A tyrosine stands out from the strands of the target, a toxin from the Terrabacteria group (possibly one domain of it), with small nonpolar residues beside it and acidic ones around the rim of the site. The binder is a 94-residue minibinder. Every structure and every effect on binding here is computed, not measured.

Target: MEIFGSARKHGIADLDIAHAVDHAMAAGEQDDGKVVYLGPDRAGNMLEVVSVLRDDGTEIVIHAMWMRRIYETYLPDKGDTDG

Starting binder: SYLMAAAEEGMRAYGVPPAEIEATKRRLRRGEAVIIPDLKRRLRDPDGREYDLRYLRIRADARERIVTLILFLRRVDSPEPVIFPKIRIRVPPN

Here is the predicted structure of the unmutated complex.
Amino acid sequence: MEIFGSARKHGIADLDIAHAVDHAMAAGEQDDGKVVYLGPDRAGNMLEVVSVLRDDGTEIVIHAMWMRRIYETYLPDKGDTDG
Amino acid sequence: SYLMAAAEEGMRAYGVPPAEIEATKRRLRRGEAVIIPDLKRRLRDPDGREYDLRYLRIRADARERIVTLILFLRRVDSPEPVIFPKIRIRVPPN
Repeated sequence: MEIFGSARKHGIADLDIAHAVDHAMAAGEQDDGKVVYLGPDRAGNMLEVVSVLRDDGTEIVIHAMWMRRIYETYLPDKGDTDG
Repeated sequence: SYLMAAAEEGMRAYGVPPAEIEATKRRLRRGEAVIIPDLKRRLRDPDGREYDLRYLRIRADARERIVTLILFLRRVDSPEPVIFPKIRIRVPPN
């Protein structure tokens, strides 16, 4: 897994990006080979991480930020405290 | 091992070509997460919606005794993104 500079623009550390991908609770393909992971950083904050998947199975992380509210429905416990 | 048998079964269930399974198992034994591209599998949910599966991410964790599968699904005939929860296969101790 490589992490491009564009993925760091929201101040998410590389180790937190990797943690969120490794512990992703849900994921999906957004566009032809572009995928999103929903997973916690090392402190338990939910991130959305976007990667490009290549035809050889390599992965390049291009975007990472705190998970937007539009994804909250894919998580099991979305009460008022949103974990 | 039970862990690799579970990984193989998961890969077969989602259409991973047999020729790729043994090489993937070797990478899984090294602790690598493996992305399998270019799958040509169509899945149907209970409501009759169809999904294309082109990418699968697989990991095997020997300490936790879990195989994790991430299915990267796209809905057929809809541009709406599909977010699907990971699949966990827990194996018993020997």

Residues belong to the binder unless marked as the target's. Each variant is compared with the baseline, the best design so far, and its swaps carry forward only if it improves on it.

F72K and P85V come together. F72 lies against target A27, G28, V35, Y37 and L53, while P85, in a loop, grazes target M25 and A26. The resulting complex is likely far looser than with the baseline. No reliable pose emerges. Burying a charge in a nonpolar patch is a plausible cause, though the swaps are not separated.

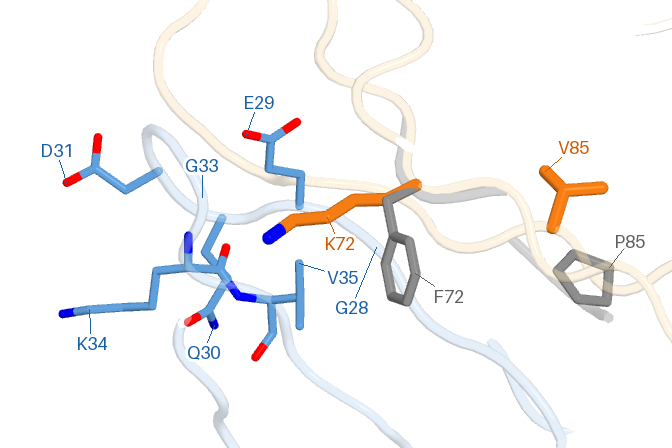
F72K and P85V laid onto the earlier pose near target G28, E29 and V35, with old side chains gray, new ones orange and target residues blue. These views use one predicted model apiece and draw its polar contacts as dashes; only those that persist from model to model count as bonds in the text.

R57I replaces a strand arginine that forms a salt bridge with target D22 and leans on target Y37. In this binder, it is a large predicted setback. The binder's placement becomes uncertain, perhaps because isoleucine has neither the charge nor the reach.

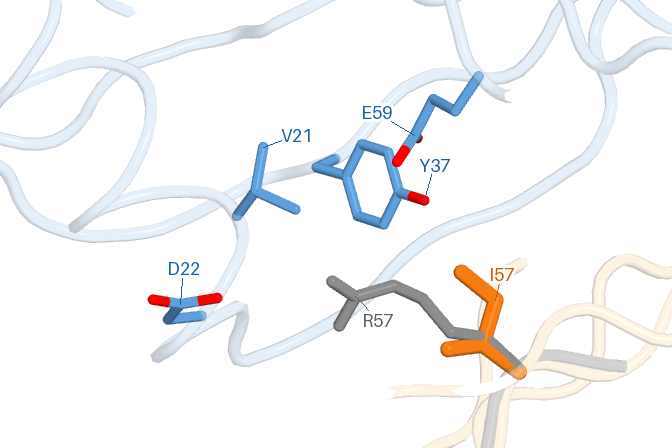
R57I laid onto the earlier pose, near target D22, Y37 and E59.

Y55M and R74Y alter neighboring strands, where Y55 rests on target E29, G33 and L53, and R74 on target E29. Should both be made, recognition is expected to deteriorate sharply. No dependable pose remains; losing a ring and a positive charge beside the same glutamate may both matter.

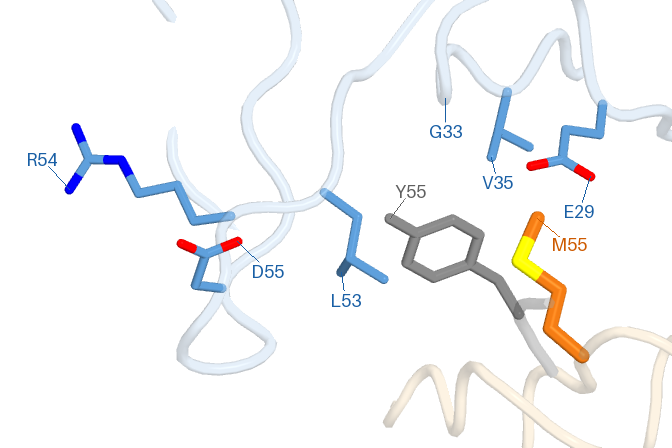
Y55M beside target E29, G33 and L53.

R54F removes a strand arginine paired with target D32. Predicted verdict: a badly impaired binder. The complex has no trustworthy arrangement, and a nonpolar ring presumably suits this acidic rim poorly.

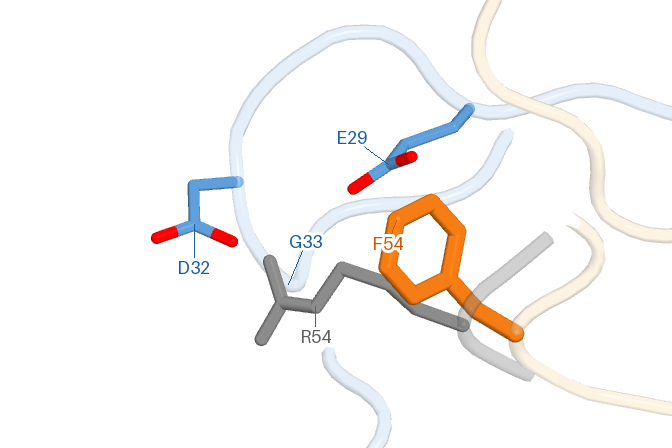
R54F beside target E29, D32 and G33.

R59K comes with P85V. R59, on a strand, bonds to both the side chain and backbone of target D22; P85 skims target M25 and A26. This complex is likely much looser than the baseline's. Its pose is unresolved. Lysine keeps the charge but may miss arginine's hydrogen-bond geometry, although P85V could equally be responsible.

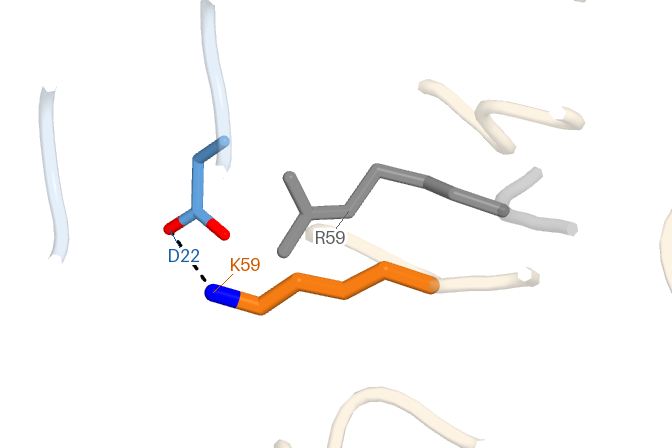
R59K beside target D22.

L73F and V82R change a strand and a loop residue that only brush the target around G28 and E29. Together they are a predicted setback for binding. Both new side chains stay peripheral. R74 gains a salt bridge to target E29, but Y55, F72 and I83 each lose some packing, so the cost may be indirect.

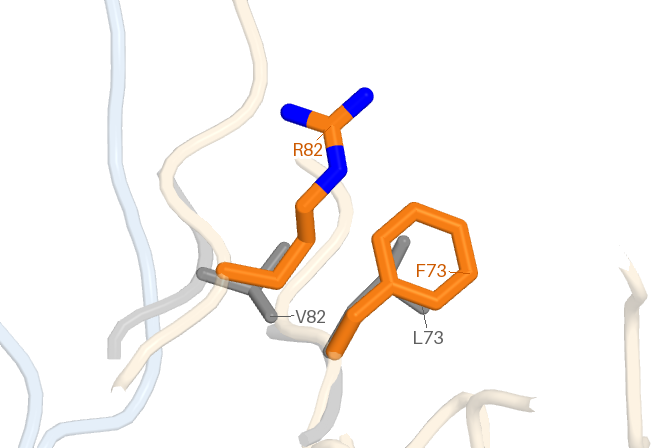
L73F and V82R, with no target residue close enough to draw.

F72S alone removes the ring covering the target patch around V35 and Y37. With this swap, recognition is expected to deteriorate greatly. The binder finds no clear position, which suggests that a small polar side chain cannot fill the space.

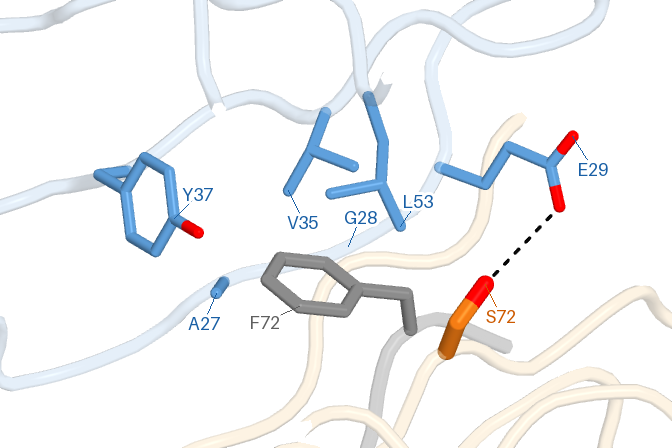
F72S facing target A27, V35, Y37 and L53.

F72A puts a methyl group over that same patch. Computed verdict: a severely impaired binder. The pose is again uncertain, so nonpolar character without the ring's bulk seems insufficient.

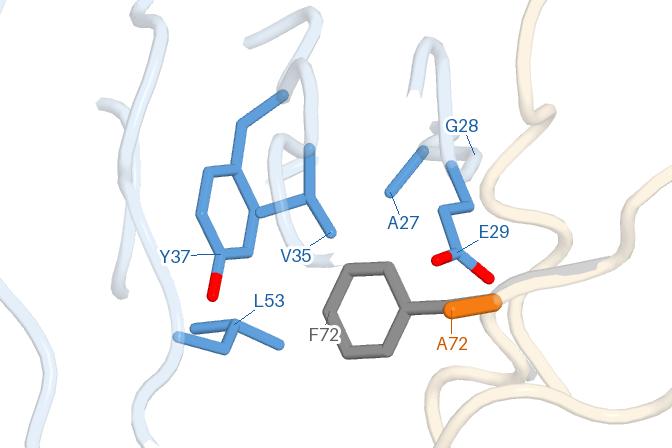
F72A laid onto the earlier pose, facing target A27, V35 and Y37.

R74H shortens the strand residue lying along target E29. The complex is likely looser than with the baseline. Histidine hardly reaches the glutamate and, being mostly neutral, probably attracts it less.

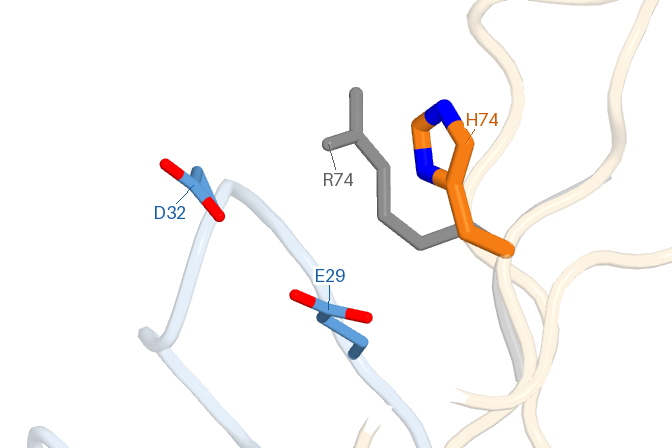
R74H near target E29 and D32.

I83G strips a loop side chain nestled among target A26, A27, L38, Y71 and Y74. It is a major setback for modelled binding. Glycine keeps only glancing contact, and the backbone bond from K86 to target M25 goes, despite some new polar contacts. An emptied pocket and a floppier loop are likely reasons.

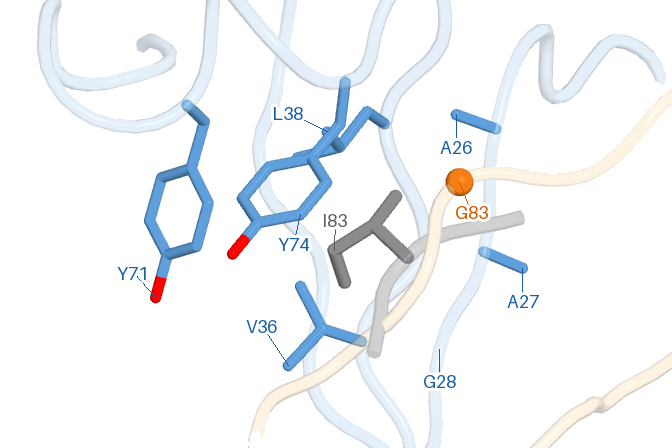
I83G among target A26, L38, Y71 and Y74.

F84V changes the next loop residue, whose backbone hydrogen-bonds to that of target A27. Should it be made, recognition is predicted to improve greatly, and it enters the baseline. The backbone bond persists, I70 meets target A27, and R74 forms a salt bridge with target E29, while a little packing is lost elsewhere. Valine favors extended backbones and may help this segment pair with the target strand.

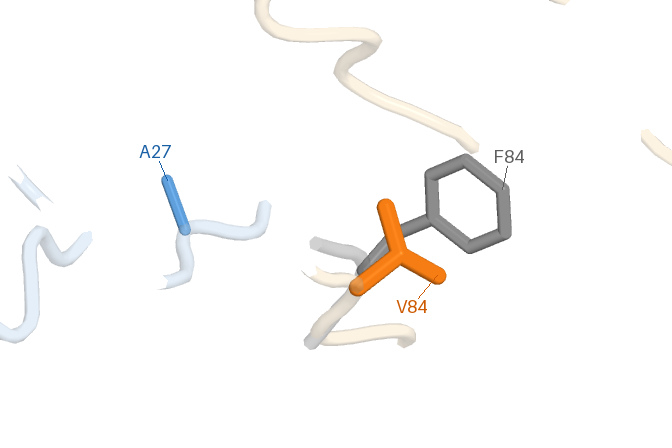
F84V beside target A27.

P37Q and I83F alter two loops. P37 touches target D55, and I83 now sits among target A26, A27, V36, Y71 and Y74. Predicted verdict: an improved binder, so both carry forward. Q37 meets target L53 and bonds to the backbone of target R54, while F83 adds target G28 and L38 but leaves A26. R27, I35 and Y55 gain hydrogen bonds to target D56, G57 and E29, respectively. A fuller pocket and a better-secured edge may both help, but neither swap is isolated.

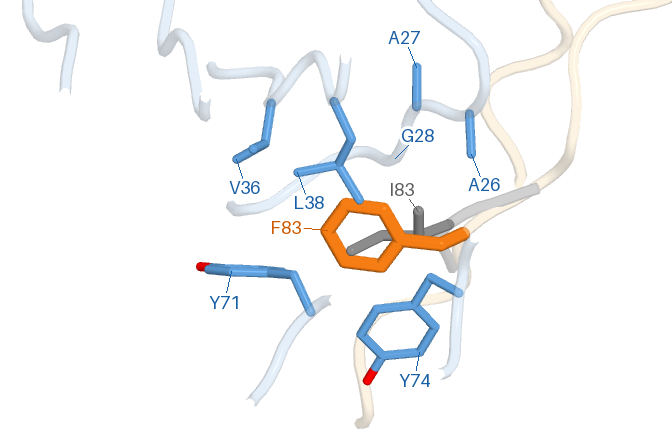
I83F among target V36, L38, Y71 and Y74.

Y55R replaces a tyrosine that now lies on target E29, V35 and L53 and hydrogen-bonds to target E29 and the G33 backbone. The complex is likely far looser than the baseline's. Arginine offers only a salt bridge to target E29, and the bonds to target D56 and G57 disappear. Charge apparently cannot replace the ring's fit.

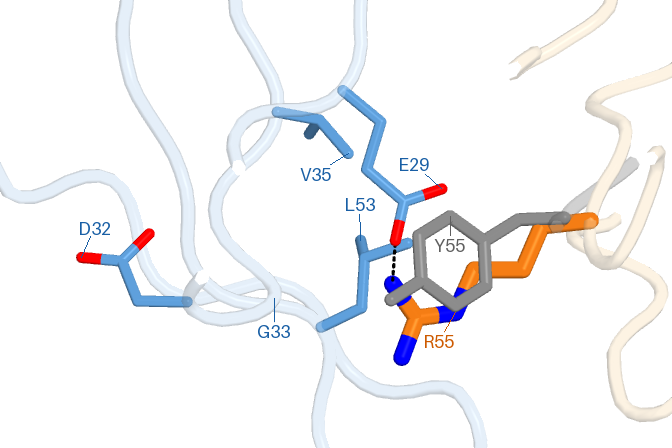
Y55R near target E29, V35 and L53.

R27K accompanies V82F. R27 reaches from a helix to the backbone of target D56, while V82 grazes target A27, G28 and E29. The pair is an expected setback for binding. K27 holds no lasting contact, I35 loses target G57, and F82 remains marginal. Lysine's shorter reach may be the cause, though V82F cannot be cleared.

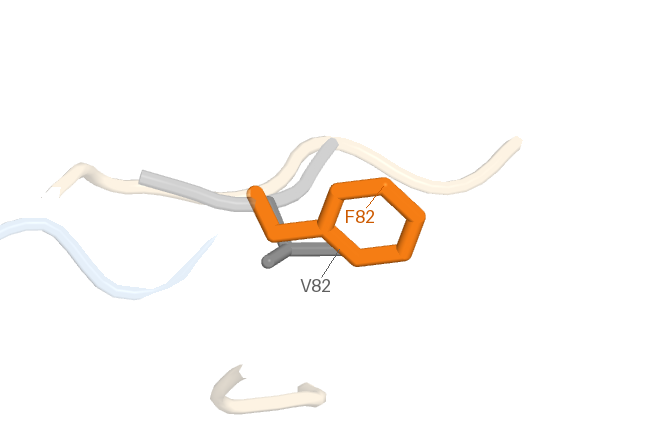
V82F, with no target residue within drawing range.

I70V and P85W change a strand residue resting on target A27 and Y37 and a proline now against target P76. If both are made, predicted recognition deteriorates steeply. Neither replacement keeps steady contact, and K86 loses its backbone bond to target M25. Valine may be too short, or tryptophan may distort the loop.

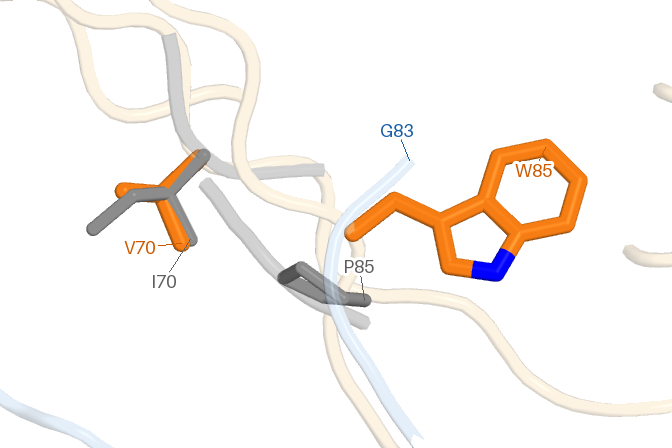
I70V and P85W, with the old binder laid onto the new pose and target G83 drawn.

F72W enlarges the ring over target A27, G28, V35 and Y37. Modelled verdict: a greatly impaired binder. Tryptophan keeps those contacts, adds target E29 and bonds to the target G28 backbone, yet R27 and I35 let go of target D56 and G57. The larger ring may lever that edge away, outweighing its local gains.

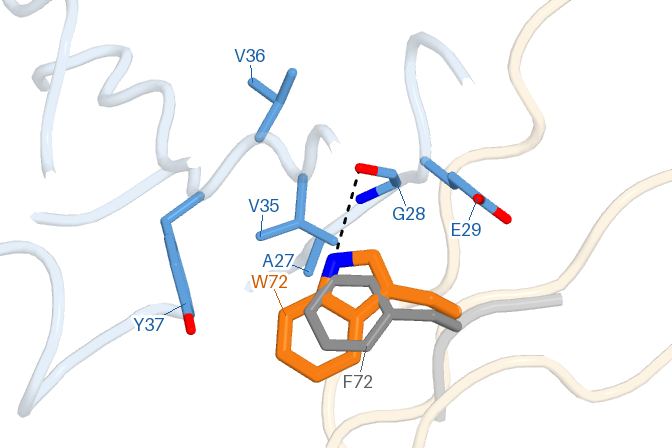
F72W over target G28, E29, V35 and Y37.

F83D puts an acid where the ring meets target A27, G28, V36, L38, Y71 and Y74. The complex is likely much looser than with the baseline. Aspartate makes no stable contact, and V84 loses its backbone bond to target A27. The cost of burying a charge probably keeps it out of the pocket.

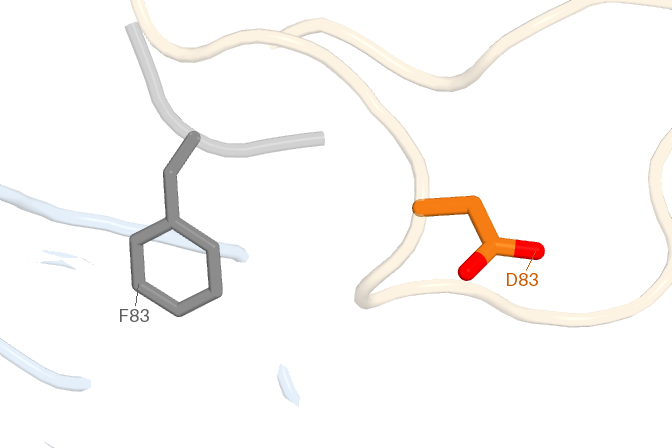
F83D, with the old binder laid onto the new pose and no target residue near enough to draw.

Y55M comes with V82Y, changing the tyrosine bonded to target E29 and G33 and the valine skirting target A27 to E29. In this binder they are a large predicted setback. Methionine still touches target E29 and L53 but loses target V35 and the hydrogen bonds; Y82 stays peripheral. Loss of Y55 is the likelier cause, given Y55R.

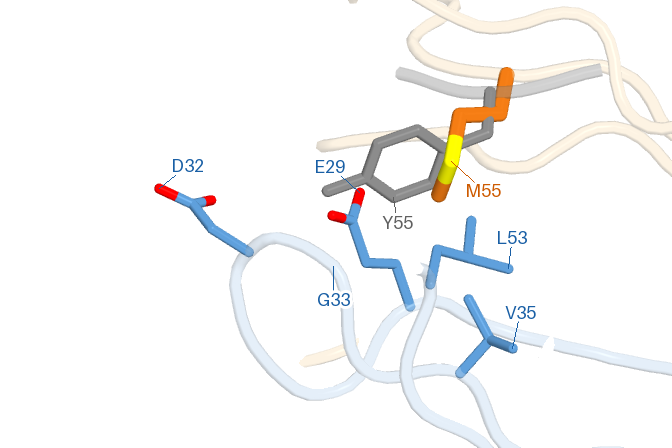
Y55M near target E29, G33, V35 and L53.

K86P replaces a loop lysine that hydrogen-bonds to the backbones of target A24 and M25. Should it be made, recognition is expected to improve, and the swap is kept. Proline gives up those bonds but nestles against both residues. R88 gains bonds to the backbones of target D22 and A24, and F83 reaches target A26, although R57 loses its salt bridge to target D22. A stiffer loop may position its neighbors better.

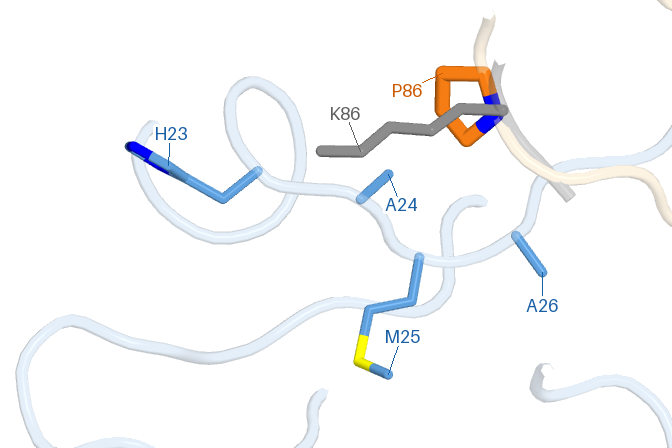
K86P beside target A24, M25 and A26.

The best design overall carries P37Q, I83F, F84V and K86P, and is predicted to bind far better than the start.

Final binder: SYLMAAAEEGMRAYGVPPAEIEATKRRLRRGEAVIIQDLKRRLRDPDGREYDLRYLRIRADARERIVTLILFLRRVDSPEPVFVPPIRIRVPPN

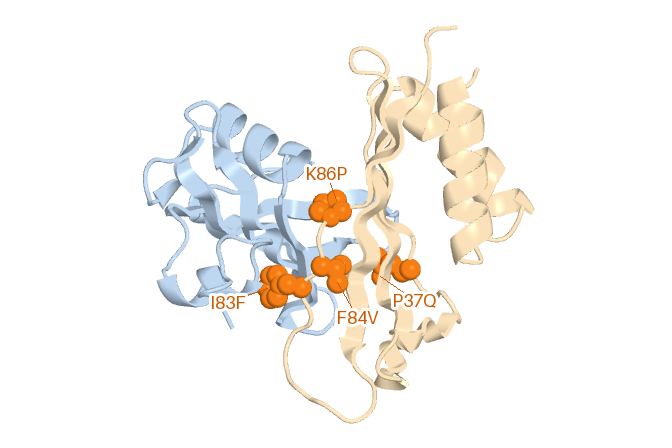
The final complex, with the target pale blue, the binder pale orange and side chains that differ from the start as orange spheres.

The predictions favor a binder with three fitted aromatic anchors: F72 over target A27, G28, V35 and Y37; F83 in the pocket lined by target V36, L38, Y71 and Y74; and Y55, both packing and hydrogen-bonding around target E29. They favor arginines facing the acidic rim, with R54 and R74 at target E29 and D32, R57 at target Y37 and E59, and R59 at target D22. Along the target strand, valine suits position 84 and proline position 86, while R27, I35 and Q37 hold the target backbone from R54 to G57.

They disfavor a smaller, charged or larger residue at 72, glycine or an acid at 83, and the loss of Y55 or the rim arginines. Variants with extra bulk at 82 or without P85 also fare worse, though only in combination with other swaps. An added local contact seems worthwhile only when the rest of the interface stays seated.